The target was a DUF6876 domain-containing protein from Pseudomonadota.

Target sequence: MDSSQLKHNMAQFTGTENYYRHVLSRMKYTDGVQFFAENAGGGAYWFLDIVGTELIEIQQSQPFISIKLRAQDNKADISATDGNDSPLYKRHIEFTDCPDGVWEFYLIDGIMLLTREY

Starting nanobody binder (both chains numbered sequentially): QVQLQESGGGLVMTGGSLRLSCAVSGRSVSDYDVAWFRQAPGKEREFVSGMHGGVGRTYSADSVKDRFTISRDKTKNTVYLQMNSLKPEDTAVYYCAAGRLILKGLMEREELYNYWGQGTQVTVSS

A model of the two together, with the target as the first chain:
């Protein structure tokens, strides 16, 4: 699914019917996040793995985490901030097939969700 | 851990304005979904206006959306309700409430809010 198609389909997730359990962690995620994980490139569960193993550990001291995945030219940068735009996390991804774009998420109380589902 | 304290209520004439304040202590106001509810004598408590944590998206009940505005000041850790064009039917005790992860479309559901202030009385006279 290319970037325009992915953005269009993700815009339709304005709430969630289900919560899914991340395989490698205690993190849960919404219908919209599952859609992203299944349809971004060949799949973006590697991104959920990073959030669920590295960012979820910050959650105890940071109840609200805003996450951005900036993908361009088969590379990406992950950044996260708190509710006051203070930096919490950065990581460079040297290779990904995630479509180009800025993909935005929240991590709240151990639940990963799209910003528009909130 | 978080505590809420309302202020700014009082007596005002029809057509007048008031600004309610909800001071948040213990945690950053941006970590919470914050809403105003009100309860008139003999009626059920009802949603007035709310603001999501993080970027601060707002939602207001249809009956007040053209007259009431919710806002926040992160430096004062305070949420405000600006009430304009007040009517006698706006007479109520106004409560500030805070919760977490209240998804889009669920802000009106009072059972999702874990922390509540003591309330402030607003009386609108003719």
């Amino acid at each position: 699914m290319d970037s325009s198609q992915l953005k269009h389909n993700m815009a339709q997730f304005t709430g969630t019917e289900n919560y899914y359990r991340h395989v490698l962690s205690r993190m849960k995620y919404t219908d919209g996040v599952q859609f992203f994980a299944e349809n971004a490139g060949g799949g973006a569960y590697w991104f959920l793995d990073i959030v669920g193993t590295e960012l979820i550990e910050i959650q105890q001291s940071q109840p609200f985490i805003s996450i951005k995945l900036r993908a361009q030219d088969n590379k990406a940068d992950i950044s996260a901030t708190d509710g006051n735009d203070s930096p919490l996390y950065k990581r460079h991804i040297e290779f990904t097939d995630c479509p180009d774009g800025v993909w935005e998420f929240y991590l709240i109380d151990g639940i990963m969700l799209l910003t528009r589902e909130y | 851990q978080v505590q809420l304290q309302e202020s700014g209520g009082g007596l005002v004439m029809t057509g007048g304005s008031l600004r309610l304040s909800c001071a948040v202590s213990g945690r950053s106001v941006s970590d919470y979904d914050v809403a105003w509810f009100r309860q008139a004598p003999g009626k059920e408590r009802e949603f007035v206006s709310g603001m999501h944590g993080g970027v601060g998206r707002t939602y207001s009940a249809d009956s007040v959306k053209d007259r009431f505005t919710i806002s926040r000041d992160k430096t004062k850790n305070t949420v405000y309700l600006q009430m304009n064009s007040l009517k006698p039917e706006d007479t109520a005790v106004y409560y500030c409430a805070a919760g977490r992860l209240i998804l889009k479309g669920l802000m009106e559901r009072e059972e999702l809010y874990n922390y509540w202030g003591q309330g402030t009385q607003v009386t609108v006279s003719s």

All structures and outcomes here were computed, and none was measured in an experiment.

## Trial 1: Position 33

Methionine was introduced in place of Asp33 in the binder's CDR1. The starting design had no reliable pose on the target, so the aspartate had no assignable contacts. The variant showed reduced predicted binding. It also lacked a reliable pose, leaving the decline unexplained, and the starting design remained the current lead.

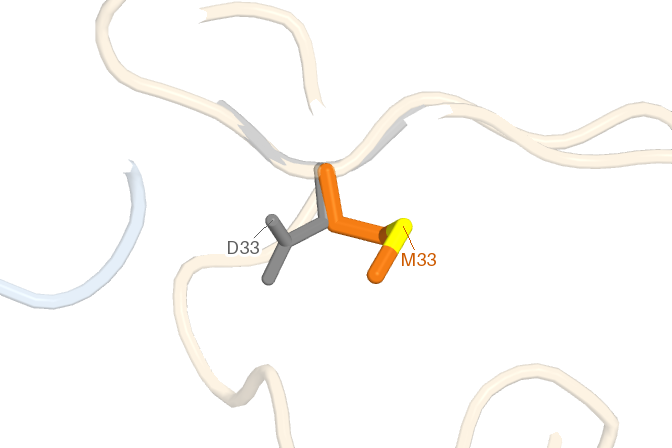
Methionine (orange) in place of binder Asp33 (gray), with the old binder overlaid on the new pose and no target residue (otherwise blue) near enough to draw. Here and below, any dashes link polar atoms that lie close in one sampled model; only those that persist from model to model count as bonds in the text.

## Trial 2: Position 28

This trial put alanine in place of binder Ser28, a CDR1 residue with no established contacts. The binder was predicted to bind about as before. Removing the hydroxyl left the binding mode unresolved, and the replacement was not kept.

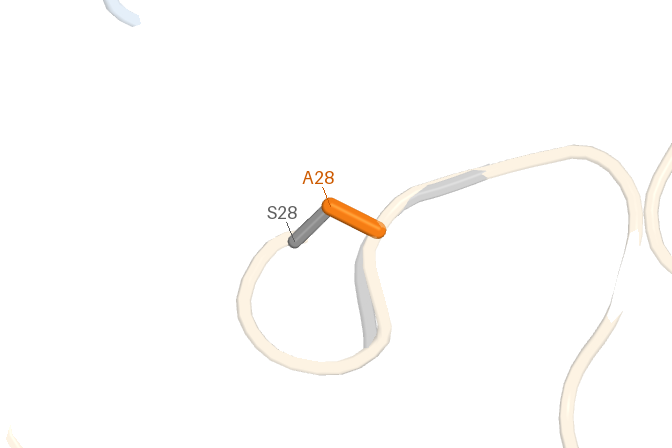
Alanine in place of binder Ser28, with the old binder overlaid on the new pose and no target residue within range.

## Trial 3: Positions 27, 100 and 102

The binder received lysine in place of Arg27 in CDR1, and glutamine in place of Arg100 and leucine in place of Ile102 in CDR3. None of the original residues had known target partners. Predicted affinity declined from that of the current lead. No dependable pose emerged and no single replacement could be blamed, so all were dropped.

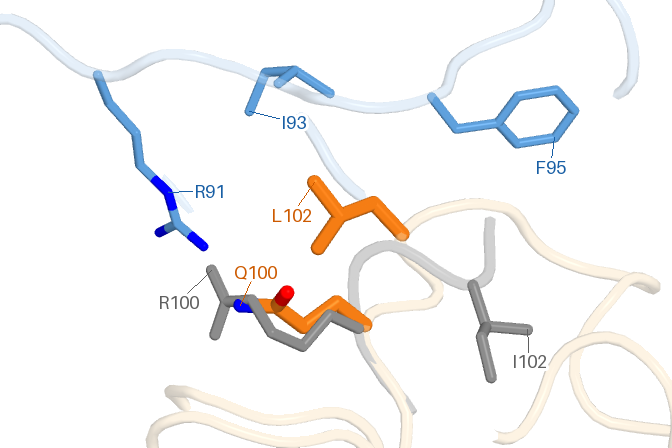
Glutamine and leucine in place of binder Arg100 and Ile102 near target Arg91, Ile93 and Phe95, with the old binder overlaid on the new pose.

## Trial 4: Position 100

Lysine in place of binder Arg100, whose contacts were still undefined, was tested alone. The variant showed weaker predicted binding. The positive charge was preserved, but without a credible pose the cause was unclear. The starting design was retained.

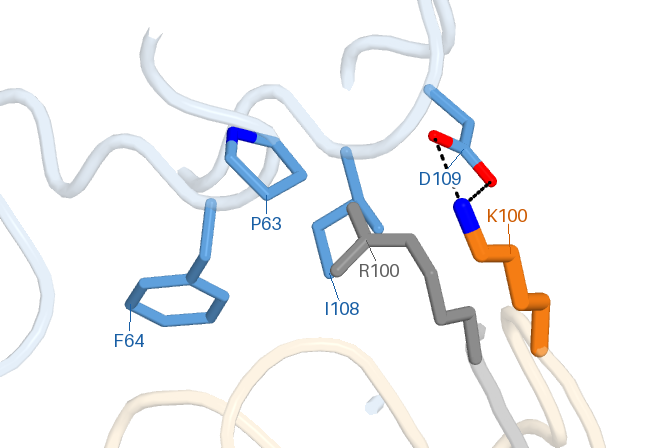
Lysine in place of binder Arg100, with target Pro63, Phe64, Ile108 and Asp109.

## Trial 5: Position 104

Arginine was introduced in place of binder Lys104, a CDR3 residue with no assignable contacts. With this replacement, the binder was predicted to bind more tightly, and it became the current lead.

A well-defined pose appeared at the target's C-terminal end. The new arginine hydrogen-bonded to the backbone of target Arg116 and Tyr118, packed against Tyr118, and made a main-chain hydrogen bond with the backbone of Glu117. Its flat guanidinium group can donate hydrogen bonds in more directions than lysine's amine, which probably suited these backbone oxygens.

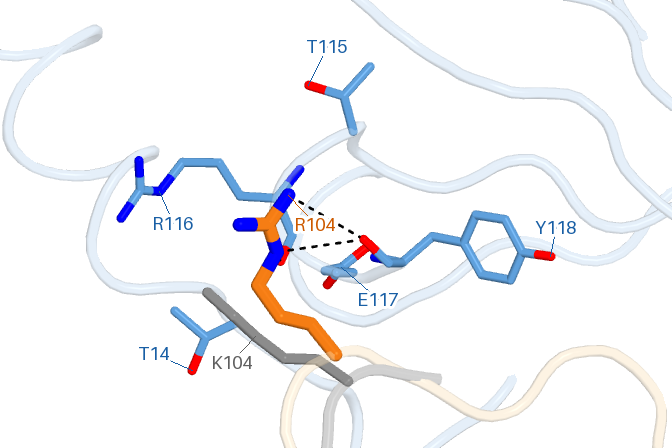
Arginine in place of binder Lys104, with target Thr14, Arg116, Glu117 and Tyr118.

## Trial 6: Positions 31, 33 and 101

The binder received lysine in place of Asp31, proline in place of Asp33 and isoleucine in place of Leu101. Asp31 had rested against target Pro63, and Asp33 had hydrogen-bonded to and packed against target Tyr118. Leu101, in CDR3, had contacted target Ile108, Ile111, Leu113 and Tyr118.

Predicted affinity fell far below that of the current lead. The pose became unreliable, and the variant was discarded. The charge reversal, the loss of the aspartate's hydrogen bond or the altered branching at position 101 could each have contributed.

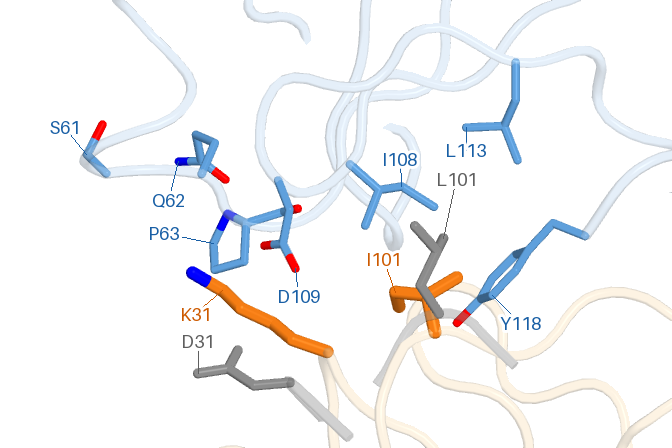
Isoleucine and lysine in place of binder Leu101 and Asp31, overlaid on the earlier pose near target Pro63, Ile108, Leu113 and Tyr118.

## Trial 7: Position 54

This trial put phenylalanine in place of binder Gly54 in CDR2, which had only grazed target Phe64. The variant showed greatly improved predicted binding and became the current lead.

The ring packed against target Pro63, Phe64, Ile108 and Tyr118, and binder Val55 gained contact with Tyr118. Binder Asp31 lost its packing on target Pro63, and binder Gly53 and Lys74 lost hydrogen bonds to target Tyr118 and Asn84, respectively. Covering a hydrophobic patch that glycine had left largely open apparently outweighed these losses.

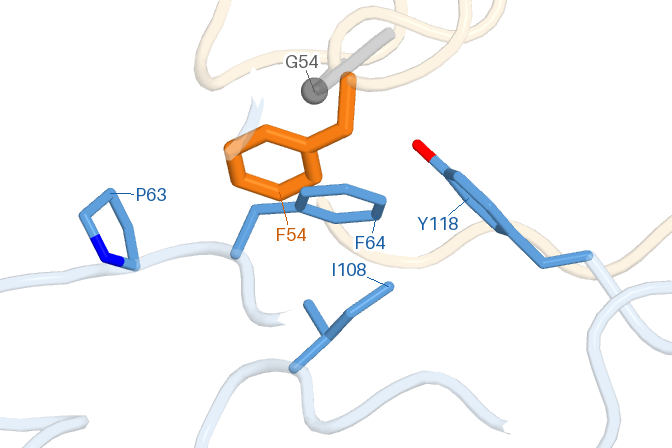
Phenylalanine in place of binder Gly54, with target Pro63, Phe64, Ile108 and Tyr118.

## Trial 8: Position 100

Valine was introduced in place of binder Arg100, which by then formed a salt bridge with target Asp109. With valine, the binder was expected to bind less tightly. The new residue made no persistent target contact, probably because a short, uncharged side chain could neither reach nor attract the aspartate. The current lead was unchanged.

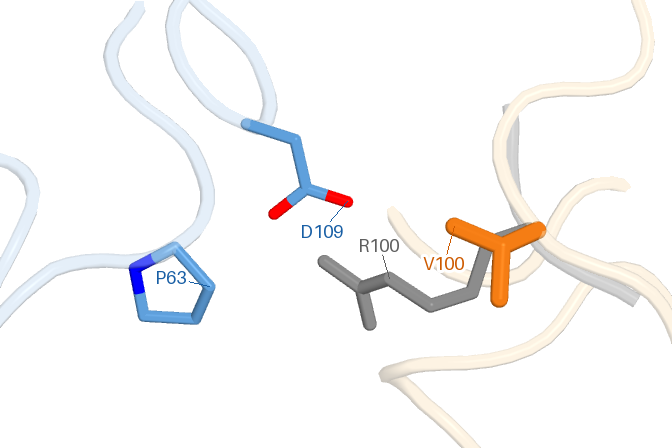
Valine in place of binder Arg100, with target Pro63 and Asp109.

## Trial 9: Position 101

Phenylalanine was tested in place of binder Leu101, which had packed against target Ile108, Ile111 and Tyr118. Predicted affinity dropped sharply relative to the current lead. Of those partners, the ring kept only Ile108. Both side chains are hydrophobic, so the site seemed to select for shape, fitting leucine better than a larger, rigid ring. Leucine was retained.

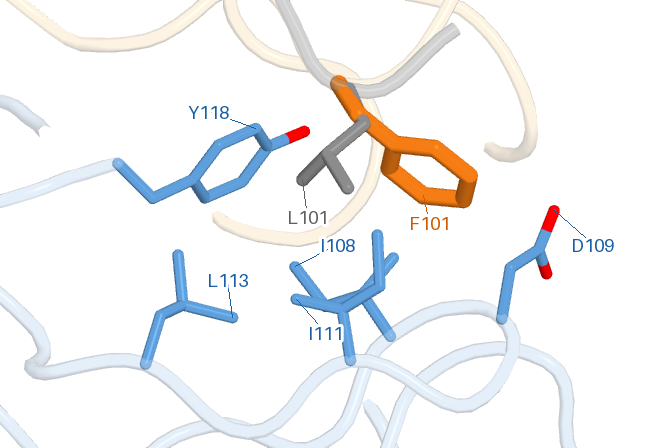
Phenylalanine in place of binder Leu101, with target Ile108, Ile111, Leu113 and Tyr118.

## Trial 10: Positions 28, 99 and 100

The binder received threonine in place of Ser28, valine in place of Gly99 in CDR3 and lysine in place of Arg100. Ser28 and Gly99 had made no lasting target contact, while Arg100 had formed the salt bridge with target Asp109. The variant showed much stronger predicted binding, and all three replacements passed into the current lead.

Thr28 and Val99 likewise made no lasting contact, and Lys100 packed against target Asp109 without the salt bridge. Binder Phe54 gained a backbone hydrogen bond to target Tyr118, while binder Arg104 lost its contacts with target Arg116. These changes did not readily explain the gain, which may have reflected an altered loop conformation. No replacement could be credited individually, and Lys100 alone had been unfavorable in the starting design.

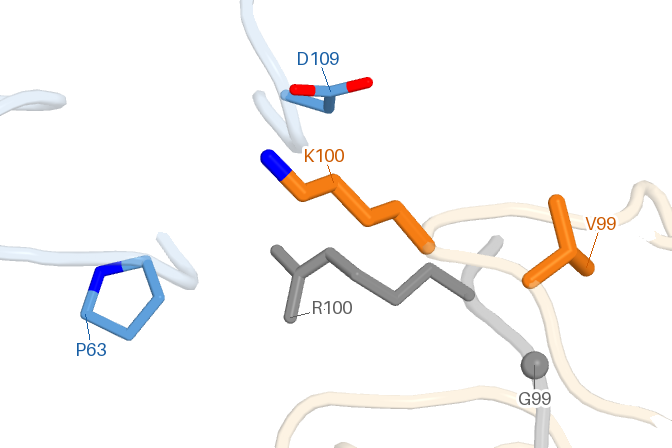
Lysine and valine in place of binder Arg100 and Gly99, with target Pro63 and Asp109.

## Trial 11: Position 103

This trial put proline in place of binder Leu103 in CDR3, which had lain against target Gly15, Thr16 and Glu117. With proline, the binder was predicted to bind far less tightly. The new residue touched target Thr16 and Tyr19 but not Gly15 or Glu117. Its compact ring probably could not span the same surface and may have constrained the loop. It was not kept.

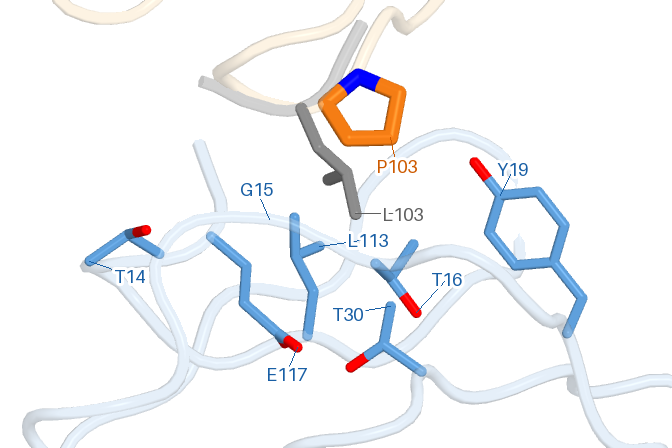
Proline in place of binder Leu103, with target Gly15, Thr16, Tyr19 and Glu117.

## Trial 12: Positions 33, 54 and 105

The binder received threonine in place of Asp33, lysine in place of Phe54 and arginine in place of Gly105 in CDR3. Asp33 had hydrogen-bonded to target Tyr118, Phe54 had covered the patch around target Phe64, and Gly105 had shared a backbone hydrogen bond with target Thr14.

Modelled affinity declined steeply from that of the current lead. No trustworthy pose remained, and the variant was discarded. Putting a charge on the hydrophobic patch was a plausible cause, but so were removing the aspartate and crowding the backbone contact at position 105.

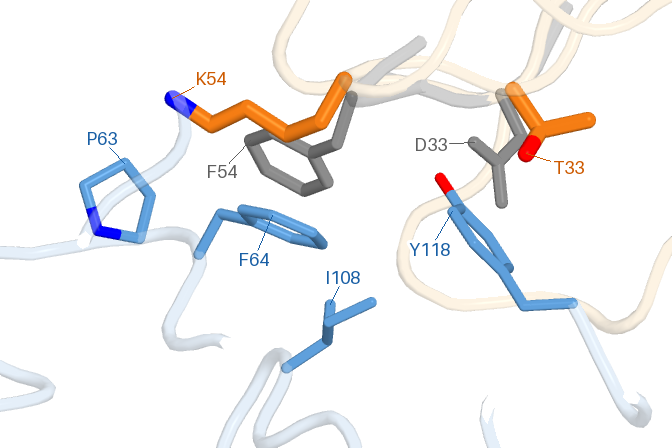
Lysine and threonine in place of binder Phe54 and Asp33, overlaid on the earlier pose near target Pro63, Phe64, Ile108 and Tyr118.

## Trial 13: Position 102

Lysine was introduced in place of binder Ile102, which had made only marginal contact with target Tyr118. The variant showed greatly reduced predicted binding and was set aside. The pose became uncertain, a result that so slight a contact did not explain. Isoleucine may have supported the shape of CDR3 in a way a flexible, charged residue could not.

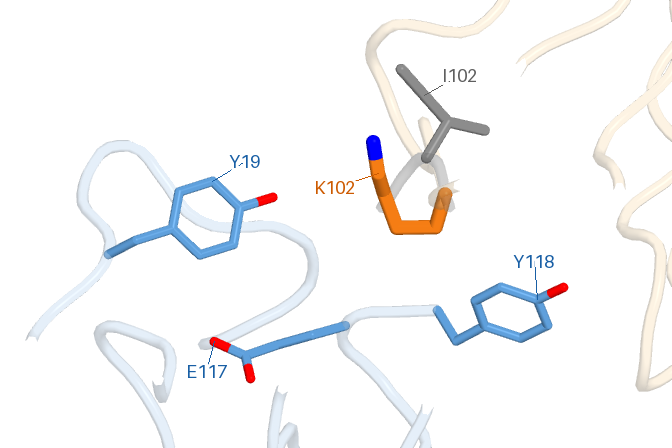
Lysine in place of binder Ile102, with target Tyr19, Glu117 and Tyr118.

## Trial 14: Position 103

Glutamine was tested in place of binder Leu103, which had packed against target Gly15, Thr16 and Glu117. With glutamine, the binder was expected to bind much more weakly. The new residue packed against target Thr16 and hydrogen-bonded to its backbone but lost the other partners. As with proline, narrower coverage was the likely cost, and the hydrogen bond did not compensate. Leucine stayed.

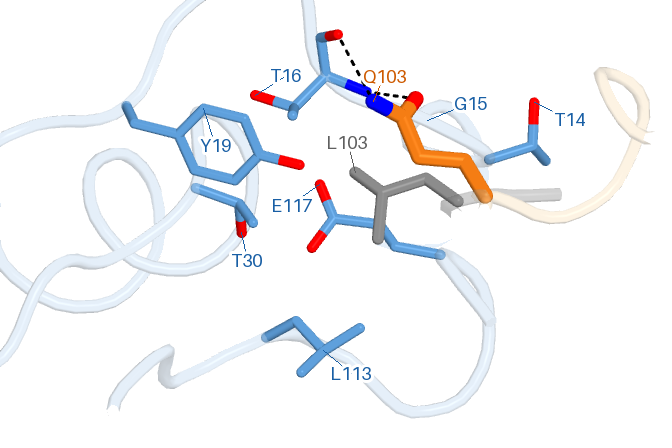
Glutamine in place of binder Leu103, with target Gly15, Thr16, Tyr19 and Glu117.

## Trial 15: Position 104

This trial put asparagine in place of binder Arg104. The arginine's main chain had hydrogen-bonded to the backbone of target Thr14 and Glu117, while its side chain had bonded to the backbone of target Tyr118, against which it also packed. Predicted affinity fell well below that of the current lead.

Asparagine still bonded to target Thr14 and Glu117 and packed against Tyr118, but the hydrogen bond to Tyr118 was gone. Binder Gly53 and Leu103 gained contacts with Tyr118, and Leu103 lost target Gly15. The shorter, neutral side chain probably could not reproduce arginine's hold on the target's terminus, and it was not adopted.

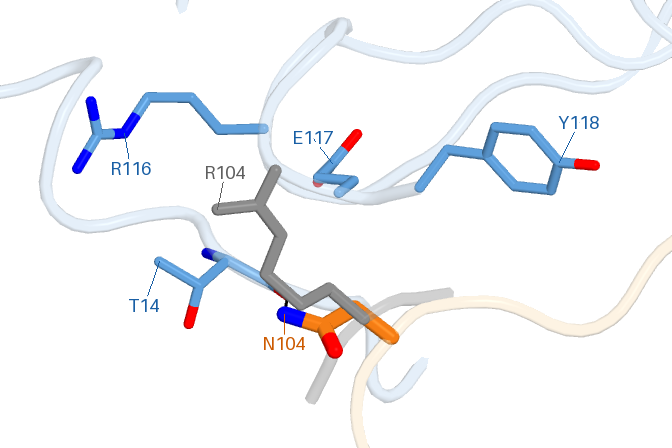
Asparagine in place of binder Arg104, with target Thr14, Arg116, Glu117 and Tyr118.

## Trial 16: Position 104

Proline was introduced in place of binder Arg104, which had engaged target Thr14, Glu117 and Tyr118. The variant showed much weaker predicted binding and was discarded. It had no dependable pose. Proline lacks both a backbone NH and a guanidinium group, so it probably disrupted main-chain and side-chain hydrogen bonding together.

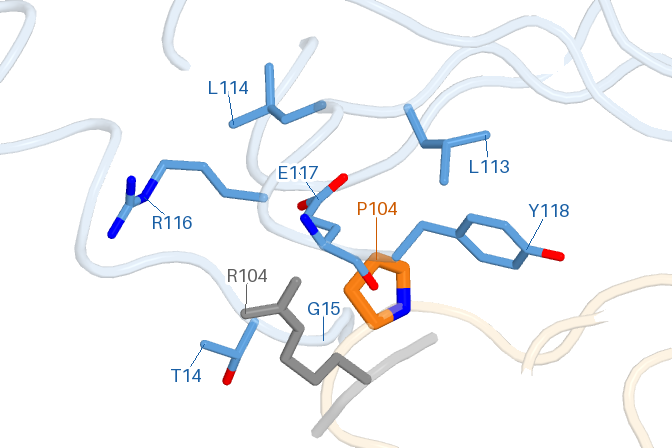
Proline in place of binder Arg104, overlaid on the earlier pose near target Thr14, Glu117 and Tyr118.

## Trial 17: Positions 33, 55 and 104

The binder received valine in place of Asp33, tyrosine in place of Val55 and glycine in place of Arg104. Asp33 and Arg104 had both hydrogen-bonded to target Tyr118, and Val55, in CDR2, had packed against target Phe64, Tyr106 and Tyr118.

With these replacements, the binder was predicted to bind far less tightly. Its pose could not be established, and the current lead stood. Lost hydrogen bonds or crowding by the tyrosine could have been responsible, but their effects were not separable.

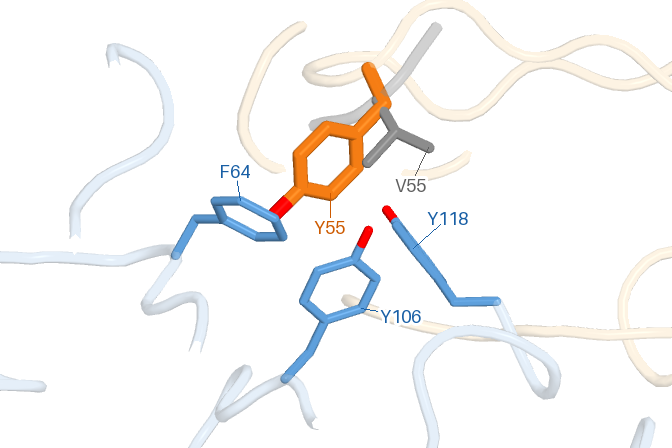
Tyrosine in place of binder Val55, overlaid on the earlier pose near target Phe64, Tyr106 and Tyr118.

## Best design and target preferences

The best design came from trial 10 and carried Thr28, Phe54, Val99, Lys100 and Arg104. It had a well-defined modelled interface and was predicted to bind far better than the starting nanobody.

Final sequence: QVQLQESGGGLVMTGGSLRLSCAVSGRTVSDYDVAWFRQAPGKEREFVSGMHGFVGRTYSADSVKDRFTISRDKTKNTVYLQMNSLKPEDTAVYYCAAVKLILRGLMEREELYNYWGQGTQVTVSS

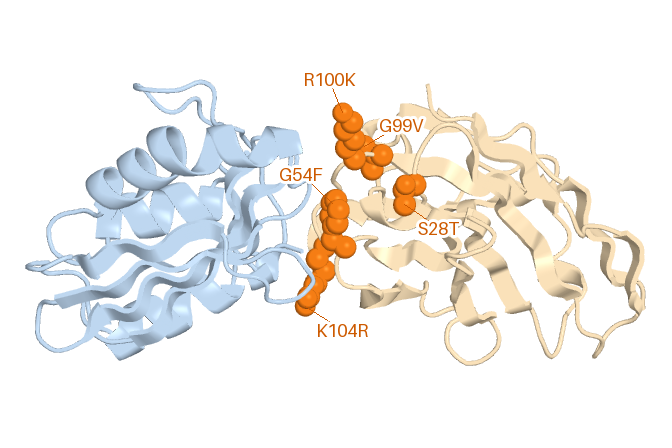
The whole final complex, with the target in pale blue, the binder in pale orange and side chains that differ from the start as orange spheres.

The predictions favored a binder that surrounded target Tyr118, here with Asp33, His52, Phe54, Val55, Arg57, Leu101 and Arg104. The clearest preferences were an aromatic ring at binder position 54, covering target Pro63, Phe64 and Ile108, and arginine at 104, reaching the target's terminal backbone. Leucine suited binder position 101, against target Ile108, Ile111 and Leu113, and position 103, against target Gly15, Thr16 and Glu117. A long, basic residue at 100 appeared to suit target Asp109, although a salt bridge was not essential. Binder Asp33, Val55 and Gly105 also contributed contacts, but were never varied alone in a design with a reliable pose.

The predictions disfavored valine at binder position 100, phenylalanine at 101, lysine at 102, proline or glutamine at 103, and lysine, asparagine or proline at 104. Overall, they favored closely fitted nonpolar side chains on the target's hydrophobic surface, together with intact hydrogen bonds from CDR3 to the backbone of target Thr14, Glu117 and Tyr118.